A nanobody against ribosomal protein uL22

The starting design is a nanobody (VHH) that sits against a mostly helical surface of large ribosomal subunit protein uL22. All structures and binding effects described here are model predictions, and experiments might show something different.

Target sequence: MIQKNKNFATAKAKSIRVSPRKLNLVASFIRNMKVSEALVQLTFSPKRIAKIVKDCLQSAIANAENNLGLDIDRLIITKATVGKSVVMKRIMPRAKGRATRINKFFSNLYITVTEKEDN

Starting nanobody: EVQLVESGGGVVQPGGSLRLSCAASGFTFSEADMYWYRQAAGIERELIAAILRSGTINYVDSVKGRFTISRDNSENTMYLQMNSLRAEDTGLYYCARVRFVMGRGRLIPEVVSWGQGTLVTVSS

The two are predicted to dock like this:
């Protein structure tokens, strides 16, 4: 699909072991930022979630520059969306024959960067 | 012809305060992302704070709550107010101008200009 004919590029990260709600907090935080500003914010965050989002953003930037020749100084994050992937339901054994249900959420992340001509 | 000149370093007791300045020339300061680094003896330079052209401010955890970064675009100067200083804050403090460049398919921060450094000594 990607051919040098548009001013945007997208990247996807699949099967991220974090709830969609937690992932979306970070995704929404970077929405509409310049890519350089978002990278700084994600780099200073100590959270593992921030590194995952940063890596996906880097893939989108690479797609924009390498495949489309877009000007990285003009790239803005125009889309950062989260989808539910898989919910793993587990039974955790406990003492005295009890068991507890545990949900393990997996999420997908979609990042689009767009070249904008703002002053 | 880009120049970054740090000042304000000195000797201070633990718990004391210092205010560092970084005077800039030779580029459009208001459009630059500026960082503070420090270097203790025998250790690599470490990033401690950033202030972006947008005014967005970031600190590493070890200085958060004690250090305050600021900038004055009309004076082409960045500041670092350091409070509650500790012995481990001893080192050479550098201001840096940073630009993002593509390297190996990733957008990375690159220091394009360094200052000479100003020495901060916290002695008990």
């Amino acid at each position: 699909m990607i051919q040098k004919n548009k001013n945007f590029a997208t990247a996807k990260a699949k099967s991220i072991r974090v709830s969609p709600r937690k992932l979306n907090l970070v995704a929404s935080f970077i929405r509409n930022m310049k890519v350089s500003e978002a990278l700084v914010q994600l780099t200073f965050s100590p959270k593992r979630i921030a590194k995952i989002v940063k890596d996906c953003l880097q893939s989108a930037i690479a797609n924009a520059e390498n495949n489309l020749g877009l000007d990285i100084d003009r790239l803005i994050i125009t889309k950062a969306t989260v989808g539910k992937s898989v919910v793993m339901k587990r039974i955790m054994p406990r003492a005295k024959g009890r068991a507890t249900r545990i949900n393990k959420f997996f999420s997908n992340l979609y990042i689009t960067v767009t070249e904008k001509e703002d002053n | 012809e880009v120049q970054l000149v740090e000042s304000g370093g000195g000797v201070v007791q633990p718990g004391g305060s210092l205010r560092l300045s970084c005077a800039a020339s030779g580029f459009t300061f208001s459009e630059a992302d500026m960082y503070w680094y420090r270097q203790a003896a025998g250790i690599e330079r470490e990033l401690i704070a950033a202030i972006l052209r947008s005014g967005t401010i970031n600190y590493v955890d070890s200085v958060k709550g004690r250090f305050t970064i600021s900038r004055d675009n009309s004076e082409n100067t960045m500041y670092l107010q350091m409070n509650s200083l500790r012995a481990e804050d001893t080192g050479l403090y550098y201001c840096a101008r940073v630009r993002f460049v593509m390297g190996r398919g990733r957008l990375i921060p690159e220091v394009v200009s360094w200052g000479q450094g100003t020495l901060v000594t916290v002695s008990s």

Residues are numbered sequentially along each chain, without an antibody numbering scheme. In the binder's CDR2 loop, Leu52 rests on target Glu37 and Val40, while Ser54 and Thr56 hydrogen-bond to that glutamate. Binder Ala50 and Asn58, with framework residues Leu47 and Val60, gather around target Phe44. In CDR3, Phe100 covers target Ser36, Leu39 and Val40, Met102 and Leu107 meet around target Ile61 and Ile72, and Arg106 pairs with target Asp55. This design is the current lead until a variant surpasses it.

1. The first variant combines p.Tyr35Arg in CDR1 with p.Leu107Trp in CDR3. Predicted affinity falls sharply. In the current lead, binder Tyr35 only grazes target Val40, but Leu107 lies against target Leu39, Ile61 and Ile72 and makes a backbone hydrogen bond to Gln58. The variant cannot be placed reliably. The large indole may crowd this hydrophobic patch, or the new charge may be poorly tolerated near it.

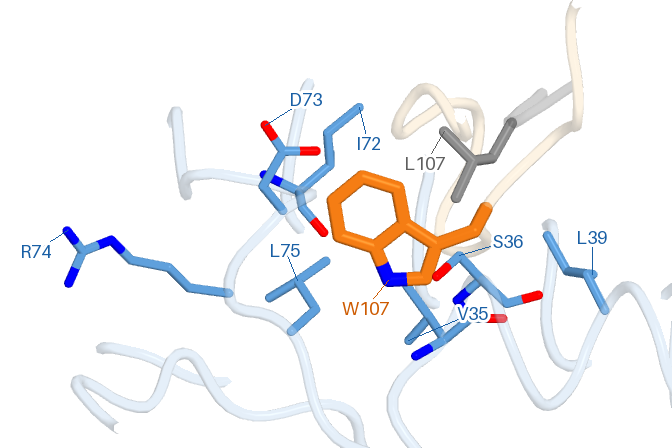
The p.Leu107Trp substitution, overlaid on the earlier design's pose near target Leu39 and Ile72, with the old side chain gray, the new one orange and target residues blue. Only one of the repeated predictions is pictured each time, with dashes for its possible hydrogen bonds; only those that persist from model to model count as bonds in the text.

2. With p.Arg106Leu in CDR3, predicted binding is essentially unchanged. The arginine forms a salt bridge with target Asp55 and leans on Gln58, whereas leucine keeps only the Gln58 contact. The charge pair therefore seems to add little, as is common where water competes for charged groups. The current lead keeps its arginine.

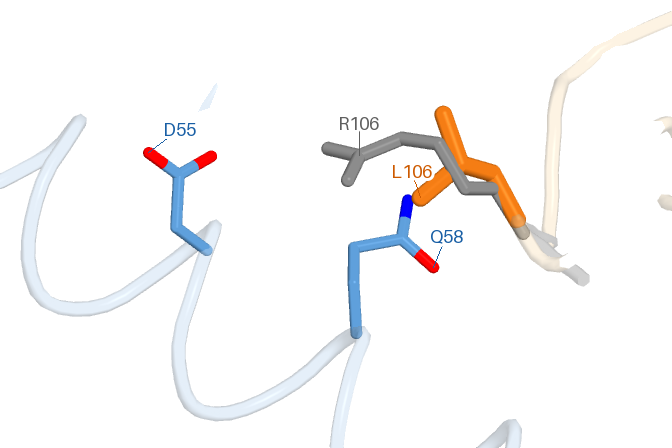
The p.Arg106Leu substitution beside target Asp55 and Gln58.

3. Pairing p.Asn58Trp in CDR2 with p.Leu107Tyr is predicted to diminish binding. Large aromatic groups replace both the asparagine on target Phe44 and the leucine among target Leu39, Ile61 and Ile72. Excess bulk is a plausible cause at either site, but no dependable arrangement of the complex emerges to show it. Neither substitution is kept.

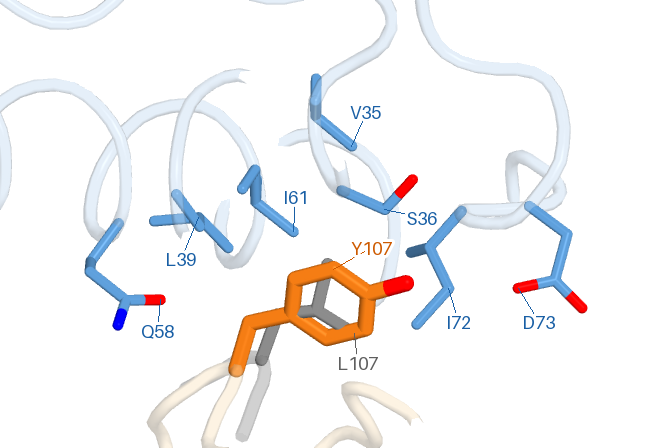
The p.Leu107Tyr substitution with target Leu39, Gln58, Ile61 and Ile72.

4. The next variant carries p.Asn58Ile alone, and the modelled interface improves. Asparagine lies against target Phe44 only, while isoleucine reaches Val40 as well. A hydrocarbon side chain probably suits these two nonpolar residues better than a polar amide does, even though binder Ala50 loses its contact with the phenylalanine. This variant becomes the current lead.

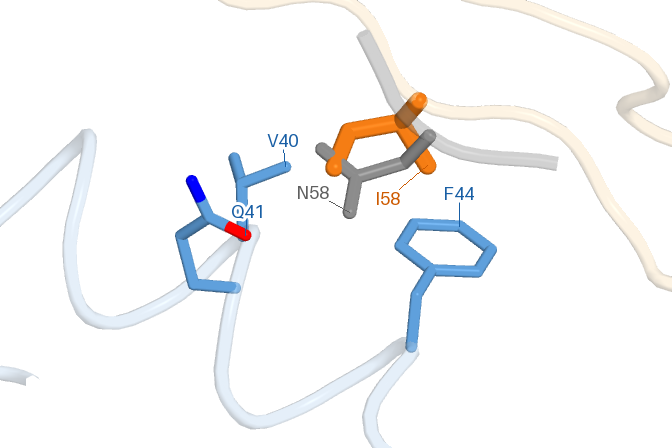
The p.Asn58Ile substitution near target Val40, Gln41 and Phe44.

5. After p.Gly105Trp in CDR3, predicted affinity is lower. Despite its size, tryptophan merely brushes target Gln58, Ala62 and Asn66, just as glycine does. Nearby, binder Met102 gains a contact with target Ala62, and binder Arg106 loses its salt bridge. Since that bridge appears dispensable in variant 2, the cost may lie in removing a flexible glycine from the loop. Gly105 stays.

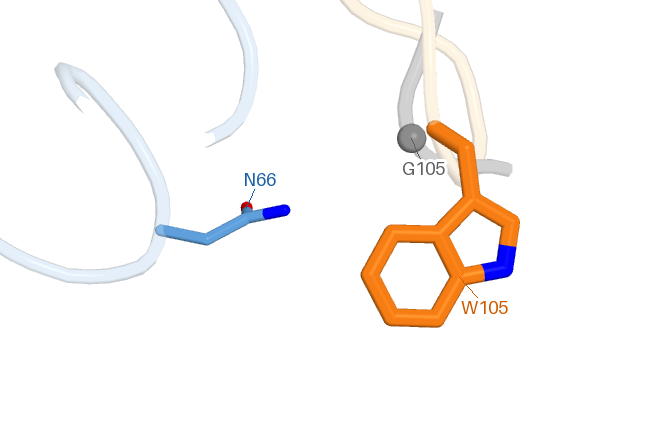
The p.Gly105Trp substitution next to target Asn66.

6. Two CDR3 substitutions, p.Phe100Leu and p.Leu107Tyr, come together, and predicted binding is greatly reduced. The smaller Leu100 retains target Ser36 and Leu39 but loses Val40. Tyr107 keeps the backbone bond to target Gln58 and adds a hydrogen bond to Glu65, yet gives up Leu39. Binder Met102 also leaves target Ile72, while binder Tyr35 gains target Phe44. The new contacts apparently cannot make up for the disturbed hydrophobic fit, and the pair is discarded.

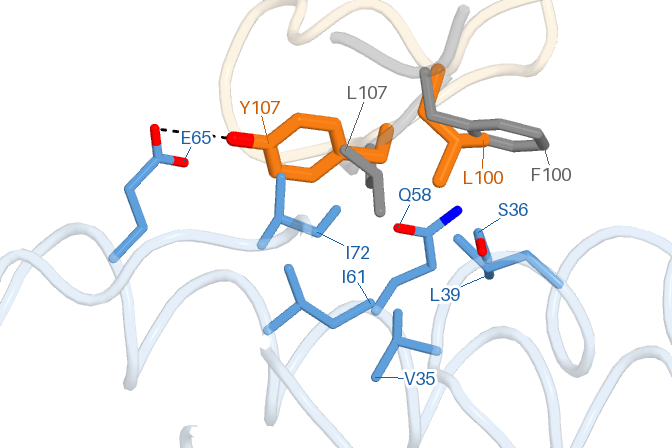
The p.Leu107Tyr and p.Phe100Leu substitutions among target Ser36, Leu39, Ile61, Glu65 and Ile72.

7. When p.Leu52Asn in CDR2 accompanies p.Met102Phe in CDR3, the modelled interface deteriorates. Phenylalanine extends the methionine's contacts with target Glu65 and Ile72 to Ile61, Ala62 and Asn66, and binder Ile58 picks up target Gln41. However, Asn52 loses target Val40 and scarcely reaches Glu37, which also loses its hydrogen bond from binder Thr56. The CDR2 losses may outweigh the added contacts, although neither substitution is tested alone. The current lead stands.

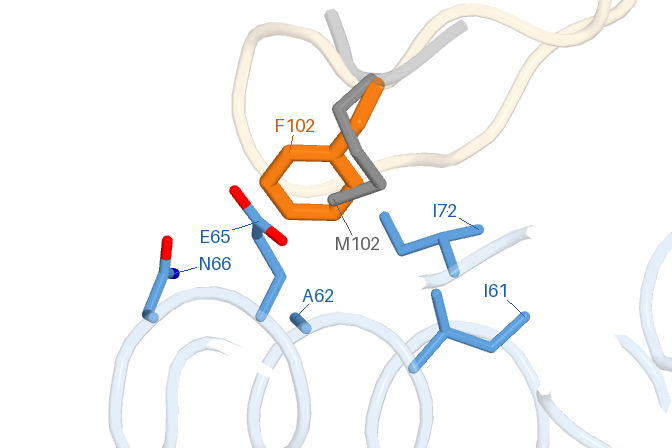
The p.Met102Phe substitution with target Ile61, Ala62, Glu65, Asn66 and Ile72.

8. A variant bearing p.Thr56Asp, p.Phe100Val and p.Leu107Arg has far lower predicted affinity. Its position on the target is uncertain, so only the old contacts offer clues. Aspartate puts a negative charge where threonine bonds to target Glu37, valine shrinks the cover over target Leu39 and Val40, and arginine brings charge to a nonpolar patch. Any of these could contribute, and none is retained.

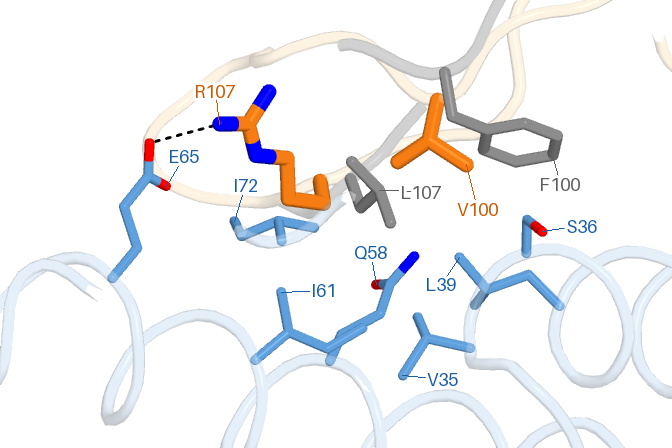
The p.Leu107Arg and p.Phe100Val substitutions near target Ser36, Leu39, Ile61 and Ile72.

9. Combining p.Phe100Tyr with p.Leu107Lys is predicted to diminish binding severely. Both original side chains touch target Leu39, and both replacements are more polar, one through a hydroxyl and the other through a charged amine. No trustworthy binding geometry results. Stripping water from these groups may cost more than this surface can repay, and the current lead is unchanged.

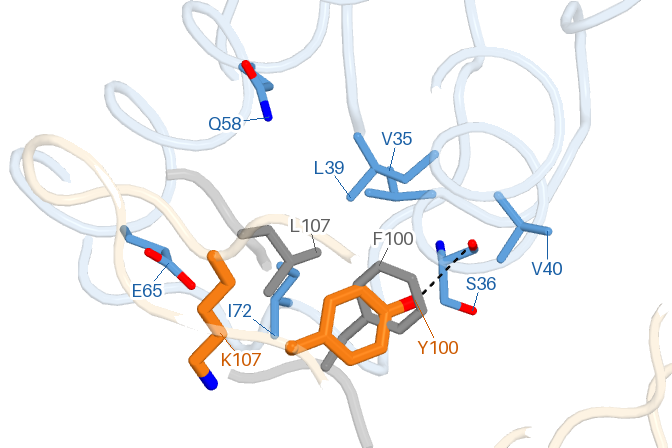
The p.Leu107Lys and p.Phe100Tyr substitutions beside target Leu39, Val40, Glu65 and Ile72.

10. With the single substitution p.Leu52Ile, predicted affinity falls. Leucine sits against target Glu37 and Val40, whereas its isomer makes only glancing contact with Val40. Because the two are similarly hydrophobic, shape is the likely explanation: isoleucine branches closer to the backbone and carries less bulk at its tip. The substitution is dropped.

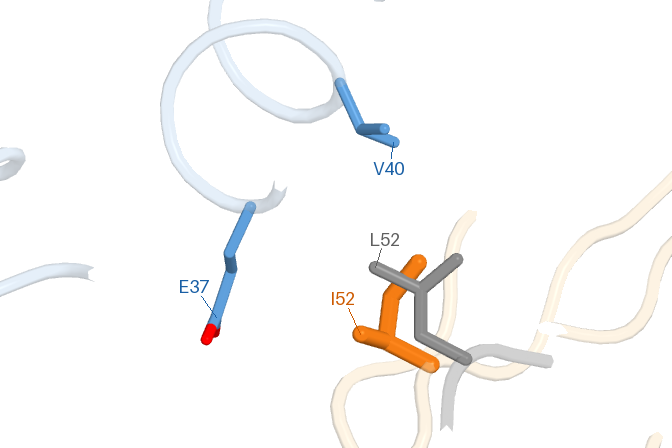
The p.Leu52Ile substitution facing target Glu37 and Val40.

11. Next come p.Ser54Lys in CDR2 and p.Arg106Tyr in CDR3. The modelled interface deteriorates markedly. The variant removes the serine that bonds to target Glu37 and the arginine that pairs with target Asp55, and its own contacts cannot be assigned with confidence. The tolerance of leucine at binder position 106 casts suspicion on the long lysine, but a tyrosine ring could bring problems of its own. Both are left behind.

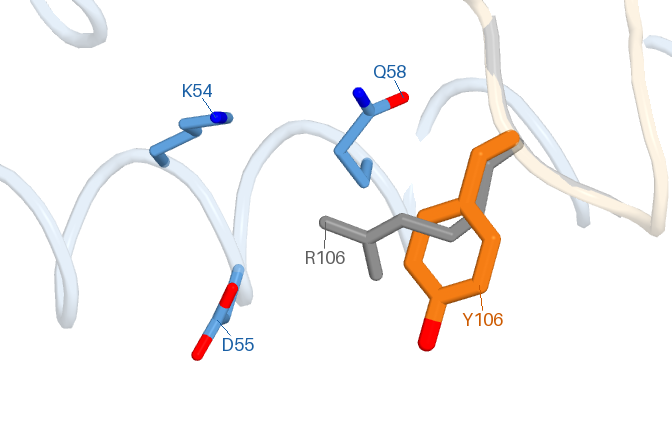
The p.Arg106Tyr substitution alongside target Lys54, Asp55 and Gln58.

12. For p.Thr56Arg together with p.Ile58Trp, both in CDR2, predicted affinity is much lower. In the current lead, the threonine bonds to target Glu37 and the isoleucine fits against target Val40 and Phe44. The variant settles into no convincing orientation, like variant 3, which also carries Trp58. This suggests that the indole is too large, though the arginine's part cannot be separated here. The pair is set aside.

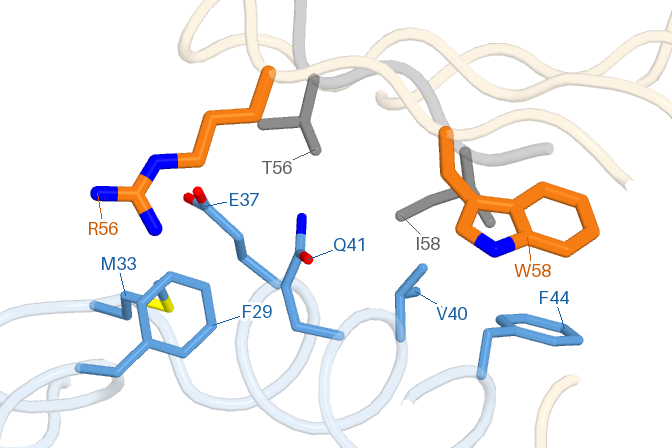
The p.Thr56Arg and p.Ile58Trp substitutions with target Met33, Glu37, Val40, Gln41 and Phe44.

13. Another CDR2 pair, p.Leu52Phe and p.Thr56Ser, is predicted to boost binding. Phenylalanine preserves the contacts with target Glu37 and Val40, and serine preserves the hydrogen bond to Glu37. Elsewhere, binder Asp33 gains a salt bridge to target Lys34, and binder Ile58 and Met102 reach target Gln41 and Ala62, respectively, while binder Phe100 loses target Leu39. The broader ring and smaller hydroxyl side chain may together let the nanobody seat more closely. Both enter the current lead.

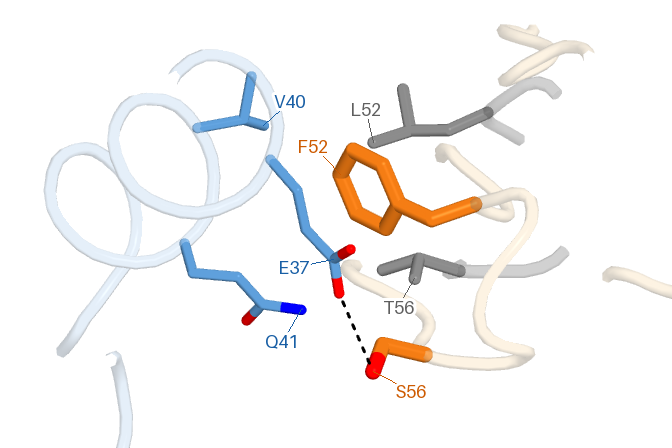
The p.Leu52Phe and p.Thr56Ser substitutions near target Glu37, Val40 and Gln41.

14. With p.Arg53Lys and p.Ser56Arg in CDR2 and p.Gly103Ala in CDR3, predicted affinity rises. Arg56 replaces the serine's hydrogen bond with a salt bridge to target Glu37 and lays its long side chain against Met33 and Glu37. Binder Lys53 gives up the arginine's salt bridge to target Asp118 and has no lasting contact, nor does position 103 before or after. The contacts point to Arg56, although this variant does not isolate it. All three substitutions are carried forward.

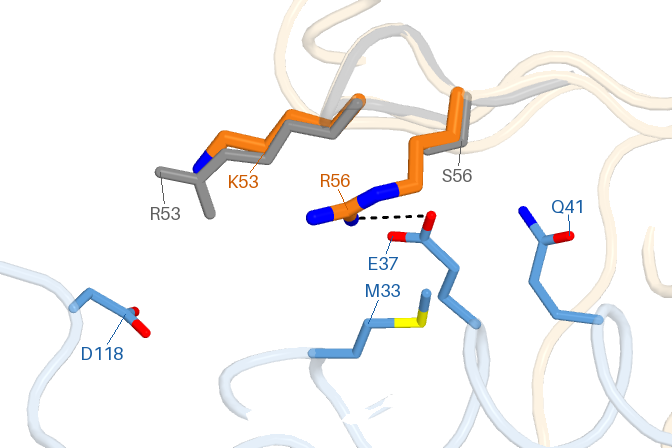
The p.Ser56Arg and p.Arg53Lys substitutions with target Met33, Glu37, Gln41 and Asp118.

15. The substitution p.Arg56Thr restores the starting residue at this position, and predicted binding is reduced. Threonine touches and hydrogen-bonds to target Glu37, but it offers no charge and misses Met33. The bridge from binder Asp33 to target Lys34 also disappears, as does the contact of binder Ile58 with target Phe44. This single change supports a role for arginine's reach and charge, and makes Trp58 the likelier problem in variant 12. Arg56 remains.

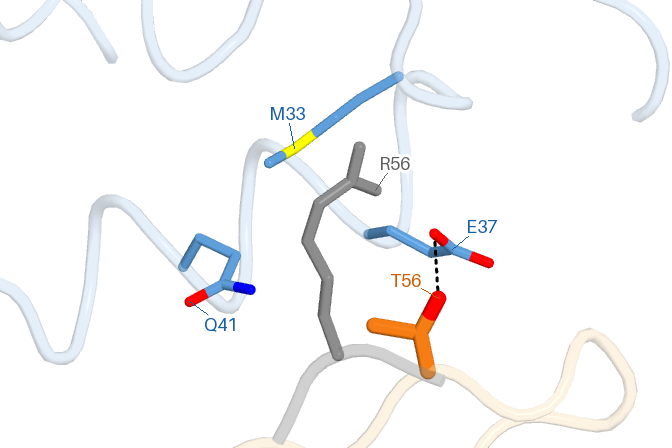
The p.Arg56Thr substitution beside target Met33, Glu37 and Gln41.

The best design is variant 14, which has a confidently modelled interface and far higher predicted affinity than the starting nanobody. It carries p.Leu52Phe, p.Arg53Lys, p.Thr56Arg, p.Asn58Ile and p.Gly103Ala.

Final nanobody: EVQLVESGGGVVQPGGSLRLSCAASGFTFSEADMYWYRQAAGIERELIAAIFKSGRIIYVDSVKGRFTISRDNSENTMYLQMNSLRAEDTGLYYCARVRFVMARGRLIPEVVSWGQGTLVTVSS

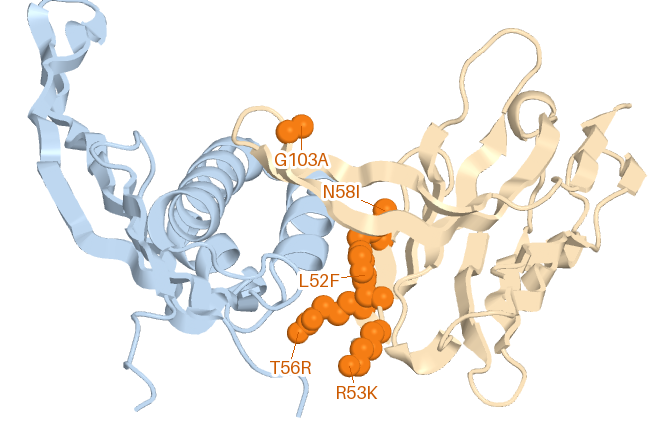
The whole final complex, with the target pale blue, the binder pale orange and side chains that differ from the start shown as orange spheres.

The predictions favor a binder that covers two hydrophobic patches on uL22 with closely fitting side chains. At target Val40 and Phe44, they prefer a medium-sized nonpolar residue at binder position 58, supported by framework Leu47 and Val60. Binder position 52 appears to need the reach of leucine or phenylalanine, since isoleucine fares worse. Beside this patch, target Glu37 is best served by a hydroxyl at binder position 54 and a long, positively charged side chain at 56, while binder Asp33 complements target Lys34.

At the second patch, around target Leu39, Ile61 and Ile72, the predictions favor keeping binder Phe100, Met102 and Leu107, along with Gly105 in the same loop. The charge at binder position 106 seems optional. They disfavor tryptophan at 105 and, on the evidence of combined substitutions only, aromatic or charged residues at 107, tryptophan at 58, asparagine at 52 and an acid at 56. Throughout, preserving the hydrophobic fit appears to matter more than simply adding bulk or contacts.